Antibody design against a SpoVG family protein from Ezakiella

The site on this SpoVG family protein from Ezakiella poses a mixed chemical problem. Hydrophobic side chains lie among acidic and basic ones, across helix, strand and loop. A binder has to cover the nonpolar surface without leaving charges or backbone polar groups buried and unpaired.

Target sequence: MEITSVNVRLMENTGKLKAVCKVVMDDELAIHELKIIEGIHGLFIAMPSRQVKDEYFDIVHPVTNTMRKKMEEAIFKAYEAELARVD

Starting antibody Fv: VH: EVQLVESGGGLVQPGGSLRLSCAASGYIPIFTHLNWVRQAPGKGLEWVGWIHLYNGKTTYAADFKRRFTFSLDTSKSTAYLQMNSLRAEDTAVYYCAKIRVFMSSGASVLAVWGQGTLVTVSS VL: DIQLTQSPSSLSASVGDRVTITCSASQDIDGYLNWYQQKPGKAPKVLIYFASKLYSGVPSRFSGSGSGTDFTLTISSLQPEDFATYYCQQTYTDLLTFGQGTKVEIK

All structures and outcomes here come from a structural model, so they are plausible predictions that no experiment has checked. H: and L: mark the antibody's heavy and light chains, each numbered sequentially, and residues without a prefix belong to the target. Each round is compared with the parent, the best design up to that point.

Round 1. H:F31N exchanges an aromatic ring in CDR-H1 for a small amide. The model cannot place the starting antibody reliably on the target, so the phenylalanine has no known partners. The predicted effect is negative. The variant is also unplaced, leaving the loss of hydrophobic surface as only a possible cause.

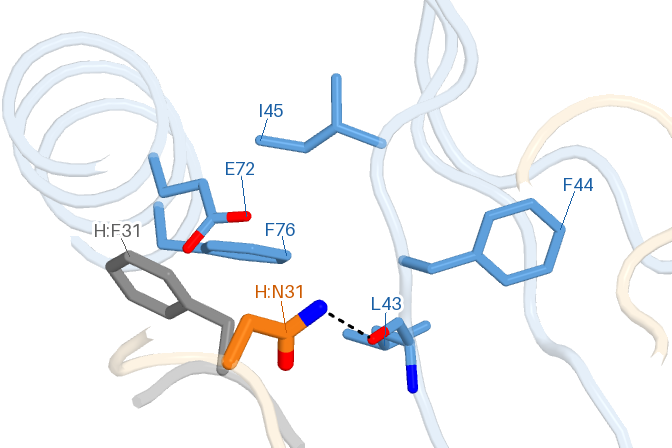
H:F31N near L43, F44, I45, E72 and F76, with the parent overlaid on the variant's pose, the old side chain gray, the new one orange and target residues blue. Dashes in these pictures mark polar contacts in a single prediction; the text goes by what most predictions agree on, which may be fewer bonds.

Round 2. H:Y27R puts a positive charge in place of a CDR-H1 tyrosine with no established contacts. Computed binding goes down. The antibody's position stays uncertain, so no particular interaction can be blamed.

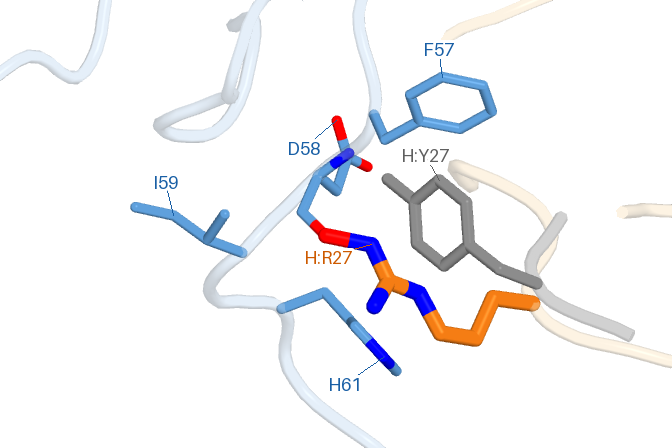
H:Y27R near F57, D58, I59 and H61, with the parent overlaid on the variant's pose.

Round 3. H:M103L replaces a flexible CDR-H3 methionine, its partners undefined, with a branched side chain of similar size. This is expected to hurt. Keeping the position hydrophobic is apparently not enough, though there is no dependable complex to show why.

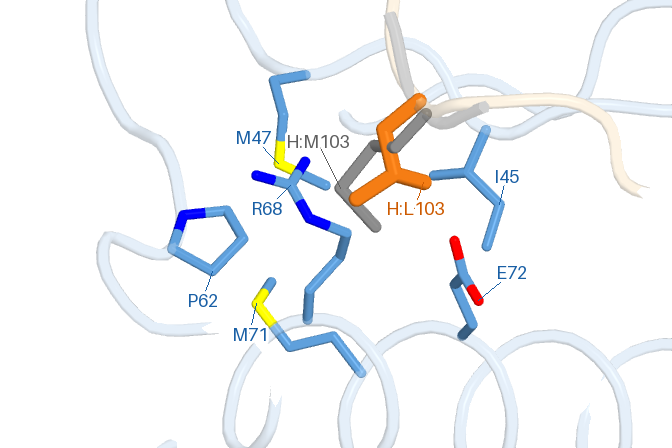
H:M103L with I45, M47, P62, R68, M71 and E72.

Round 4. H:F102W enlarges the neighbouring aromatic residue, which likewise has no assigned contacts. The variant is predicted to bind more weakly. It finds no settled orientation, and the cause is unclear.

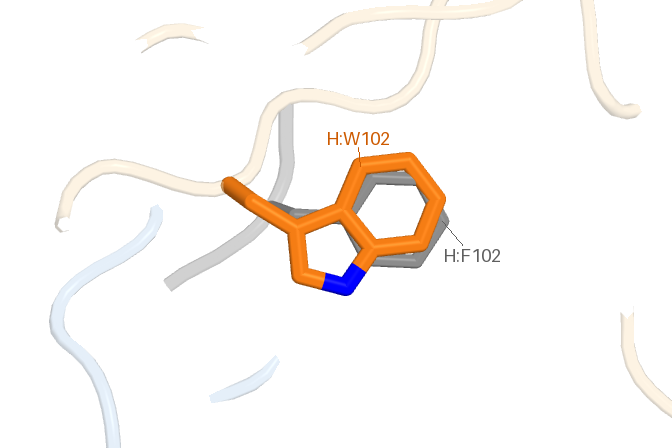
H:F102W with the parent overlaid on the variant's pose and no target residue near enough to draw.

Round 5. L:L96F introduces a ring in CDR-L3, at a leucine whose contacts are unknown. The replacement is predicted to weaken binding. The added bulk yields no trustworthy interface to interpret.

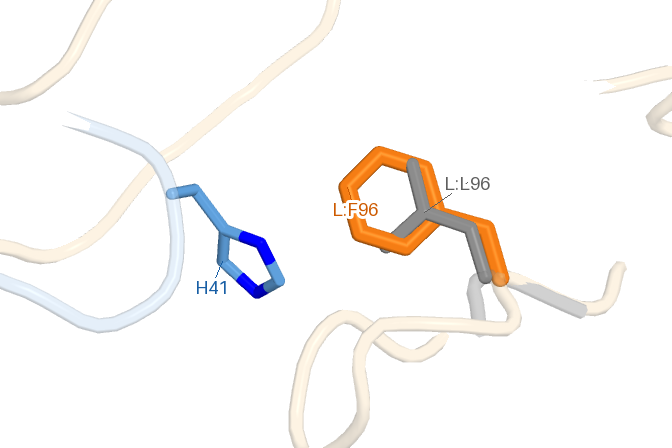
L:L96F beside H41.

Round 6. L:S56V trades a CDR-L2 serine, so far without a known partner, for a branched nonpolar residue. The predicted effect is negative, and the starting design remains the parent. Losing a hydrogen-bonding group might matter, but the placement is too uncertain to tell.

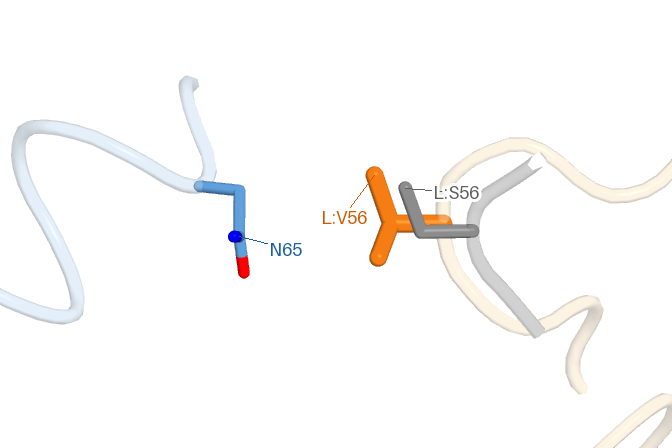
L:S56V beside N65.

Round 7. H:T32F swaps a small CDR-H1 threonine for a large aromatic residue. What the threonine touches is unresolved. Computed binding goes down, again without a well-defined complex to explain it.

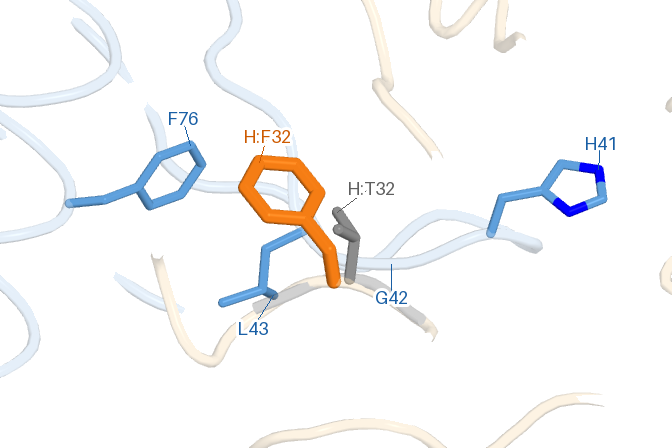
H:T32F with H41, G42, L43 and F76.

Round 8. L:D94E lengthens an acidic CDR-L3 side chain by one methylene. The aspartate has no reliable contacts. The replacement is predicted to strengthen binding greatly, and the variant becomes the parent. The antibody now takes a defined position, with L:E94 just brushing the target loop at I40 and H41. The extra reach may suit that loop, but so light a contact does not explain so large a gain.

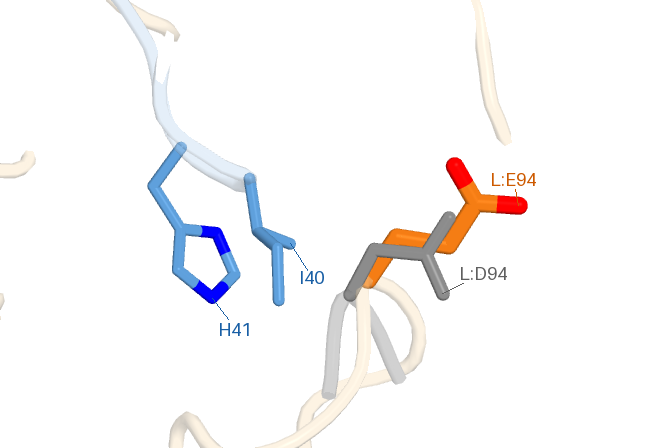
L:D94E beside I40 and H41.

Round 9. H:G106V adds a side chain to a CDR-H3 glycine that grazes F44. Computed binding falls sharply, and the model can no longer place the antibody with confidence. Valine may crowd F44, or its branching may forbid a backbone shape that glycine allows.

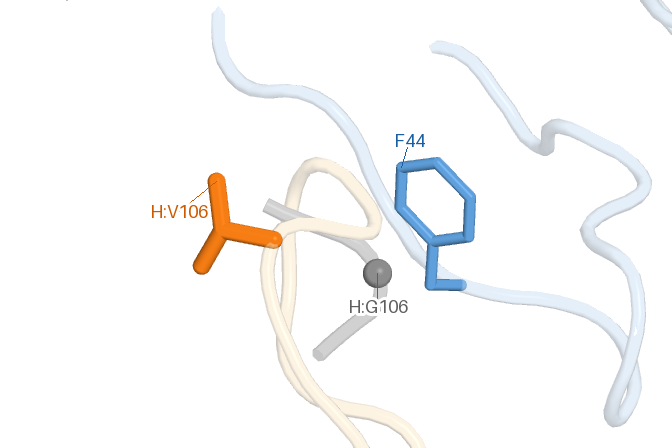
H:G106V beside F44, with the variant overlaid on the parent's pose.

Round 10. H:M103H puts an imidazole where methionine rests against I45, P62, R68 and E72. The predicted effect is strongly negative, and the defined binding mode is lost. A rigid, polar ring probably fits poorly against these largely nonpolar surfaces. Since leucine also did worse, albeit in the unplaced starting design, methionine's slim, flexible shape may count along with its hydrophobicity.

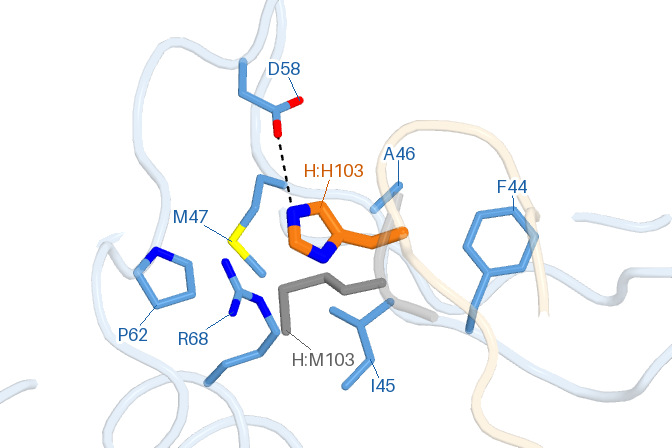
H:M103H with F44, I45, A46, M47, D58, P62 and R68.

Round 11. H:P29N replaces a CDR-H1 proline that has no persistent contact with the target. This is expected to help, and it is carried forward alongside L:D94E. The asparagine lies against F76. Elsewhere, H:R100 meets K69 despite their shared positive charge, L:S56 reaches N65, and H:M103 leaves E72. Removing the proline's backbone constraint may let the loop settle onto the target helix and shift the whole interface, so the gain need not come from the amide itself.

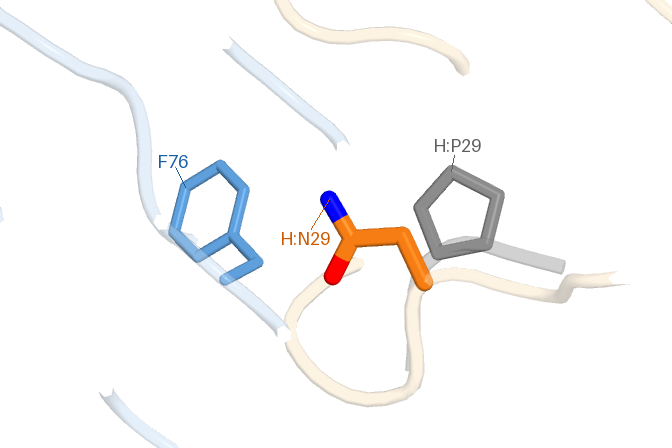
H:P29N beside F76.

Round 12. H:F31Y adds a hydroxyl to a ring that sits among L43, F76, Y79, E80 and L83, at a position that also forms a backbone hydrogen bond with L43. The variant is predicted to bind more weakly. Tyrosine keeps that bond and the contacts with L43, F76 and Y79, but loses E80 and L83. H:I30 also leaves E80 and H:Y54 leaves L83. H:M103 regains E72, H:S104 gains a hydrogen bond to the M47 backbone, and the charges of H:R100 and K69 move apart, yet these do not compensate. The patch seems to prefer a wholly nonpolar ring, which would also fit the earlier result for asparagine.

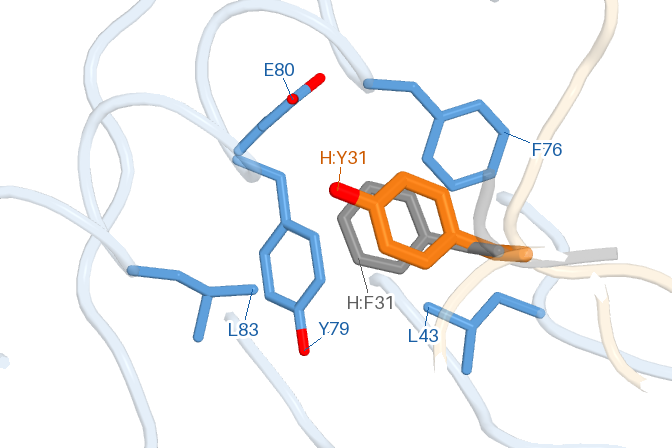
H:F31Y with L43, F76, Y79, E80 and L83.

Round 13. H:S104K places a long, basic side chain in CDR-H3, where serine makes a backbone hydrogen bond with I45 and another hydrogen bond with D58. The replacement is expected to hurt. Lysine touches D58 but forms no salt bridge, and both hydrogen bonds disappear. H:R100 also loses its contact with K69 and its salt bridge with E72. The longer residue probably displaces the loop from the target strand, costing more than an opposite charge near D58 can return.

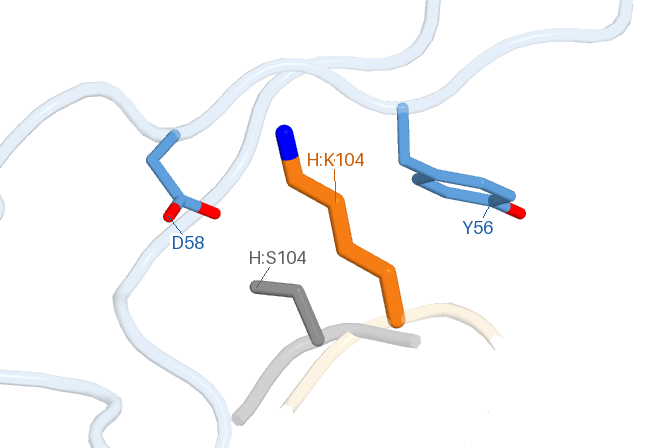
H:S104K near Y56 and D58, with the parent overlaid on the variant's pose.

Round 14. H:T32F is tried again, now in a parent whose threonine lies against G42. Computed binding drops steeply, and the antibody's placement becomes unreliable. Because glycine has no side chain, the threonine approaches the target backbone directly, and a phenyl ring likely has no room. The direction agrees with round 7.

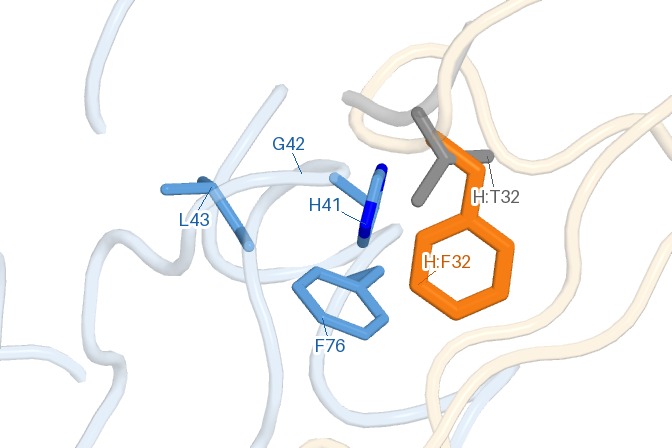
H:T32F with H41, G42, L43 and F76.

Round 15. H:V101Y enlarges a CDR-H3 valine that nestles against H41, G42 and F44. This is predicted to weaken binding severely. No dependable arrangement of the complex remains, which suggests that a space suited to valine cannot take a long aromatic side chain.

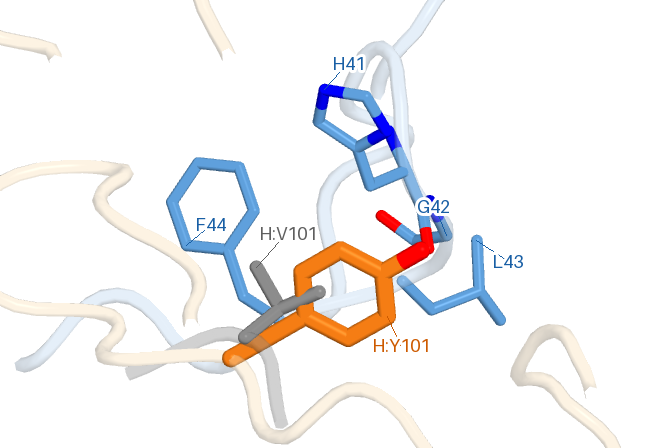
H:V101Y with H41, G42, L43 and F44, the variant overlaid on the parent's pose.

Round 16. L:S56D introduces a carboxylate where serine touches N65 without hydrogen bonding to it. Computed binding goes up, and the replacement is kept. Aspartate retains the contact and adds a hydrogen bond to N65. That bond is the likely source of the gain, and it is one that the valine side chain of round 6 could not make.

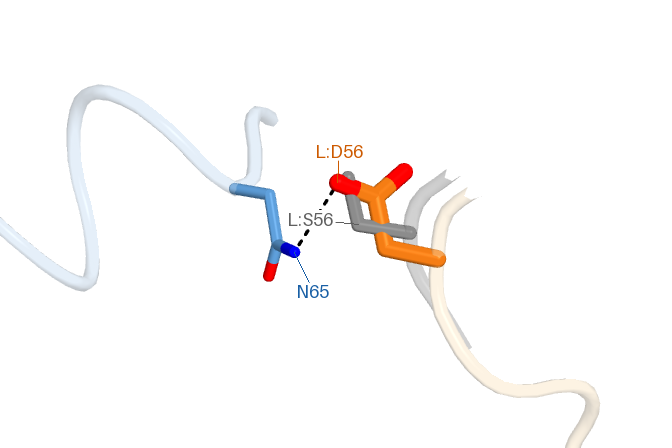
L:S56D beside N65.

The best design overall carries H:P29N/L:S56D/L:D94E. It is predicted to bind far more tightly than the starting antibody, and its interface is modelled with confidence.

Final sequence: VH: EVQLVESGGGLVQPGGSLRLSCAASGYINIFTHLNWVRQAPGKGLEWVGWIHLYNGKTTYAADFKRRFTFSLDTSKSTAYLQMNSLRAEDTAVYYCAKIRVFMSSGASVLAVWGQGTLVTVSS VL: DIQLTQSPSSLSASVGDRVTITCSASQDIDGYLNWYQQKPGKAPKVLIYFASKLYDGVPSRFSGSGSGTDFTLTISSLQPEDFATYYCQQTYTELLTFGQGTKVEIK

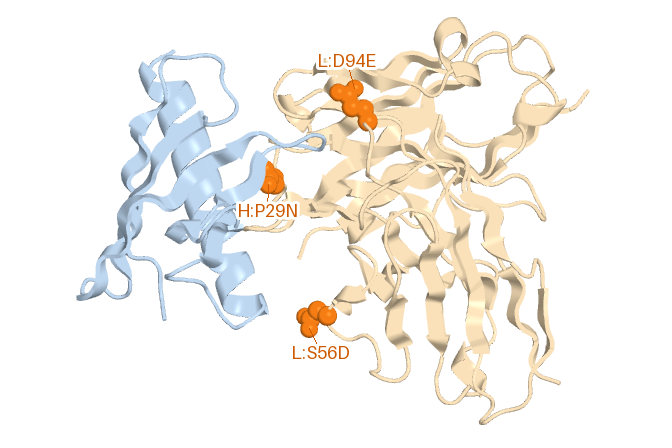
The final complex, with the target pale blue, the antibody pale orange and the side chains that differ from the start as orange spheres.

For this target, the predictions favor a nonpolar aromatic ring at H:31, covering L43, F76, Y79 and L83, and a flexible hydrophobic residue at H:103 against I45, P62 and R68. They favor backbone pairing with the target strand, from H:F31 to L43 and from H:S104 to I45, with the short serine side chain left to bond with D58.

Around H41, G42 and F44, the predictions favor compact residues: threonine at H:32, valine at H:101 and glycine at H:106. H41 is enclosed by H:H33, H:I99, H:V101, H:S108 and L:L96, and is hydrogen bonded by the backbones of L:T91 and L:T93. Glutamate is preferred to aspartate at nearby L:94, for reasons that remain unclear.

Along the helix, the model prefers a hydrogen-bond acceptor at L:56 for N65 and asparagine over proline at H:29. The best design also pairs H:R100 with E72, tolerating the nearby K69, although no round tests that arginine directly. The changes that the predictions disfavor are added bulk against the H41 to F44 stretch, polar groups at H:31 or H:103, and a long side chain at H:104.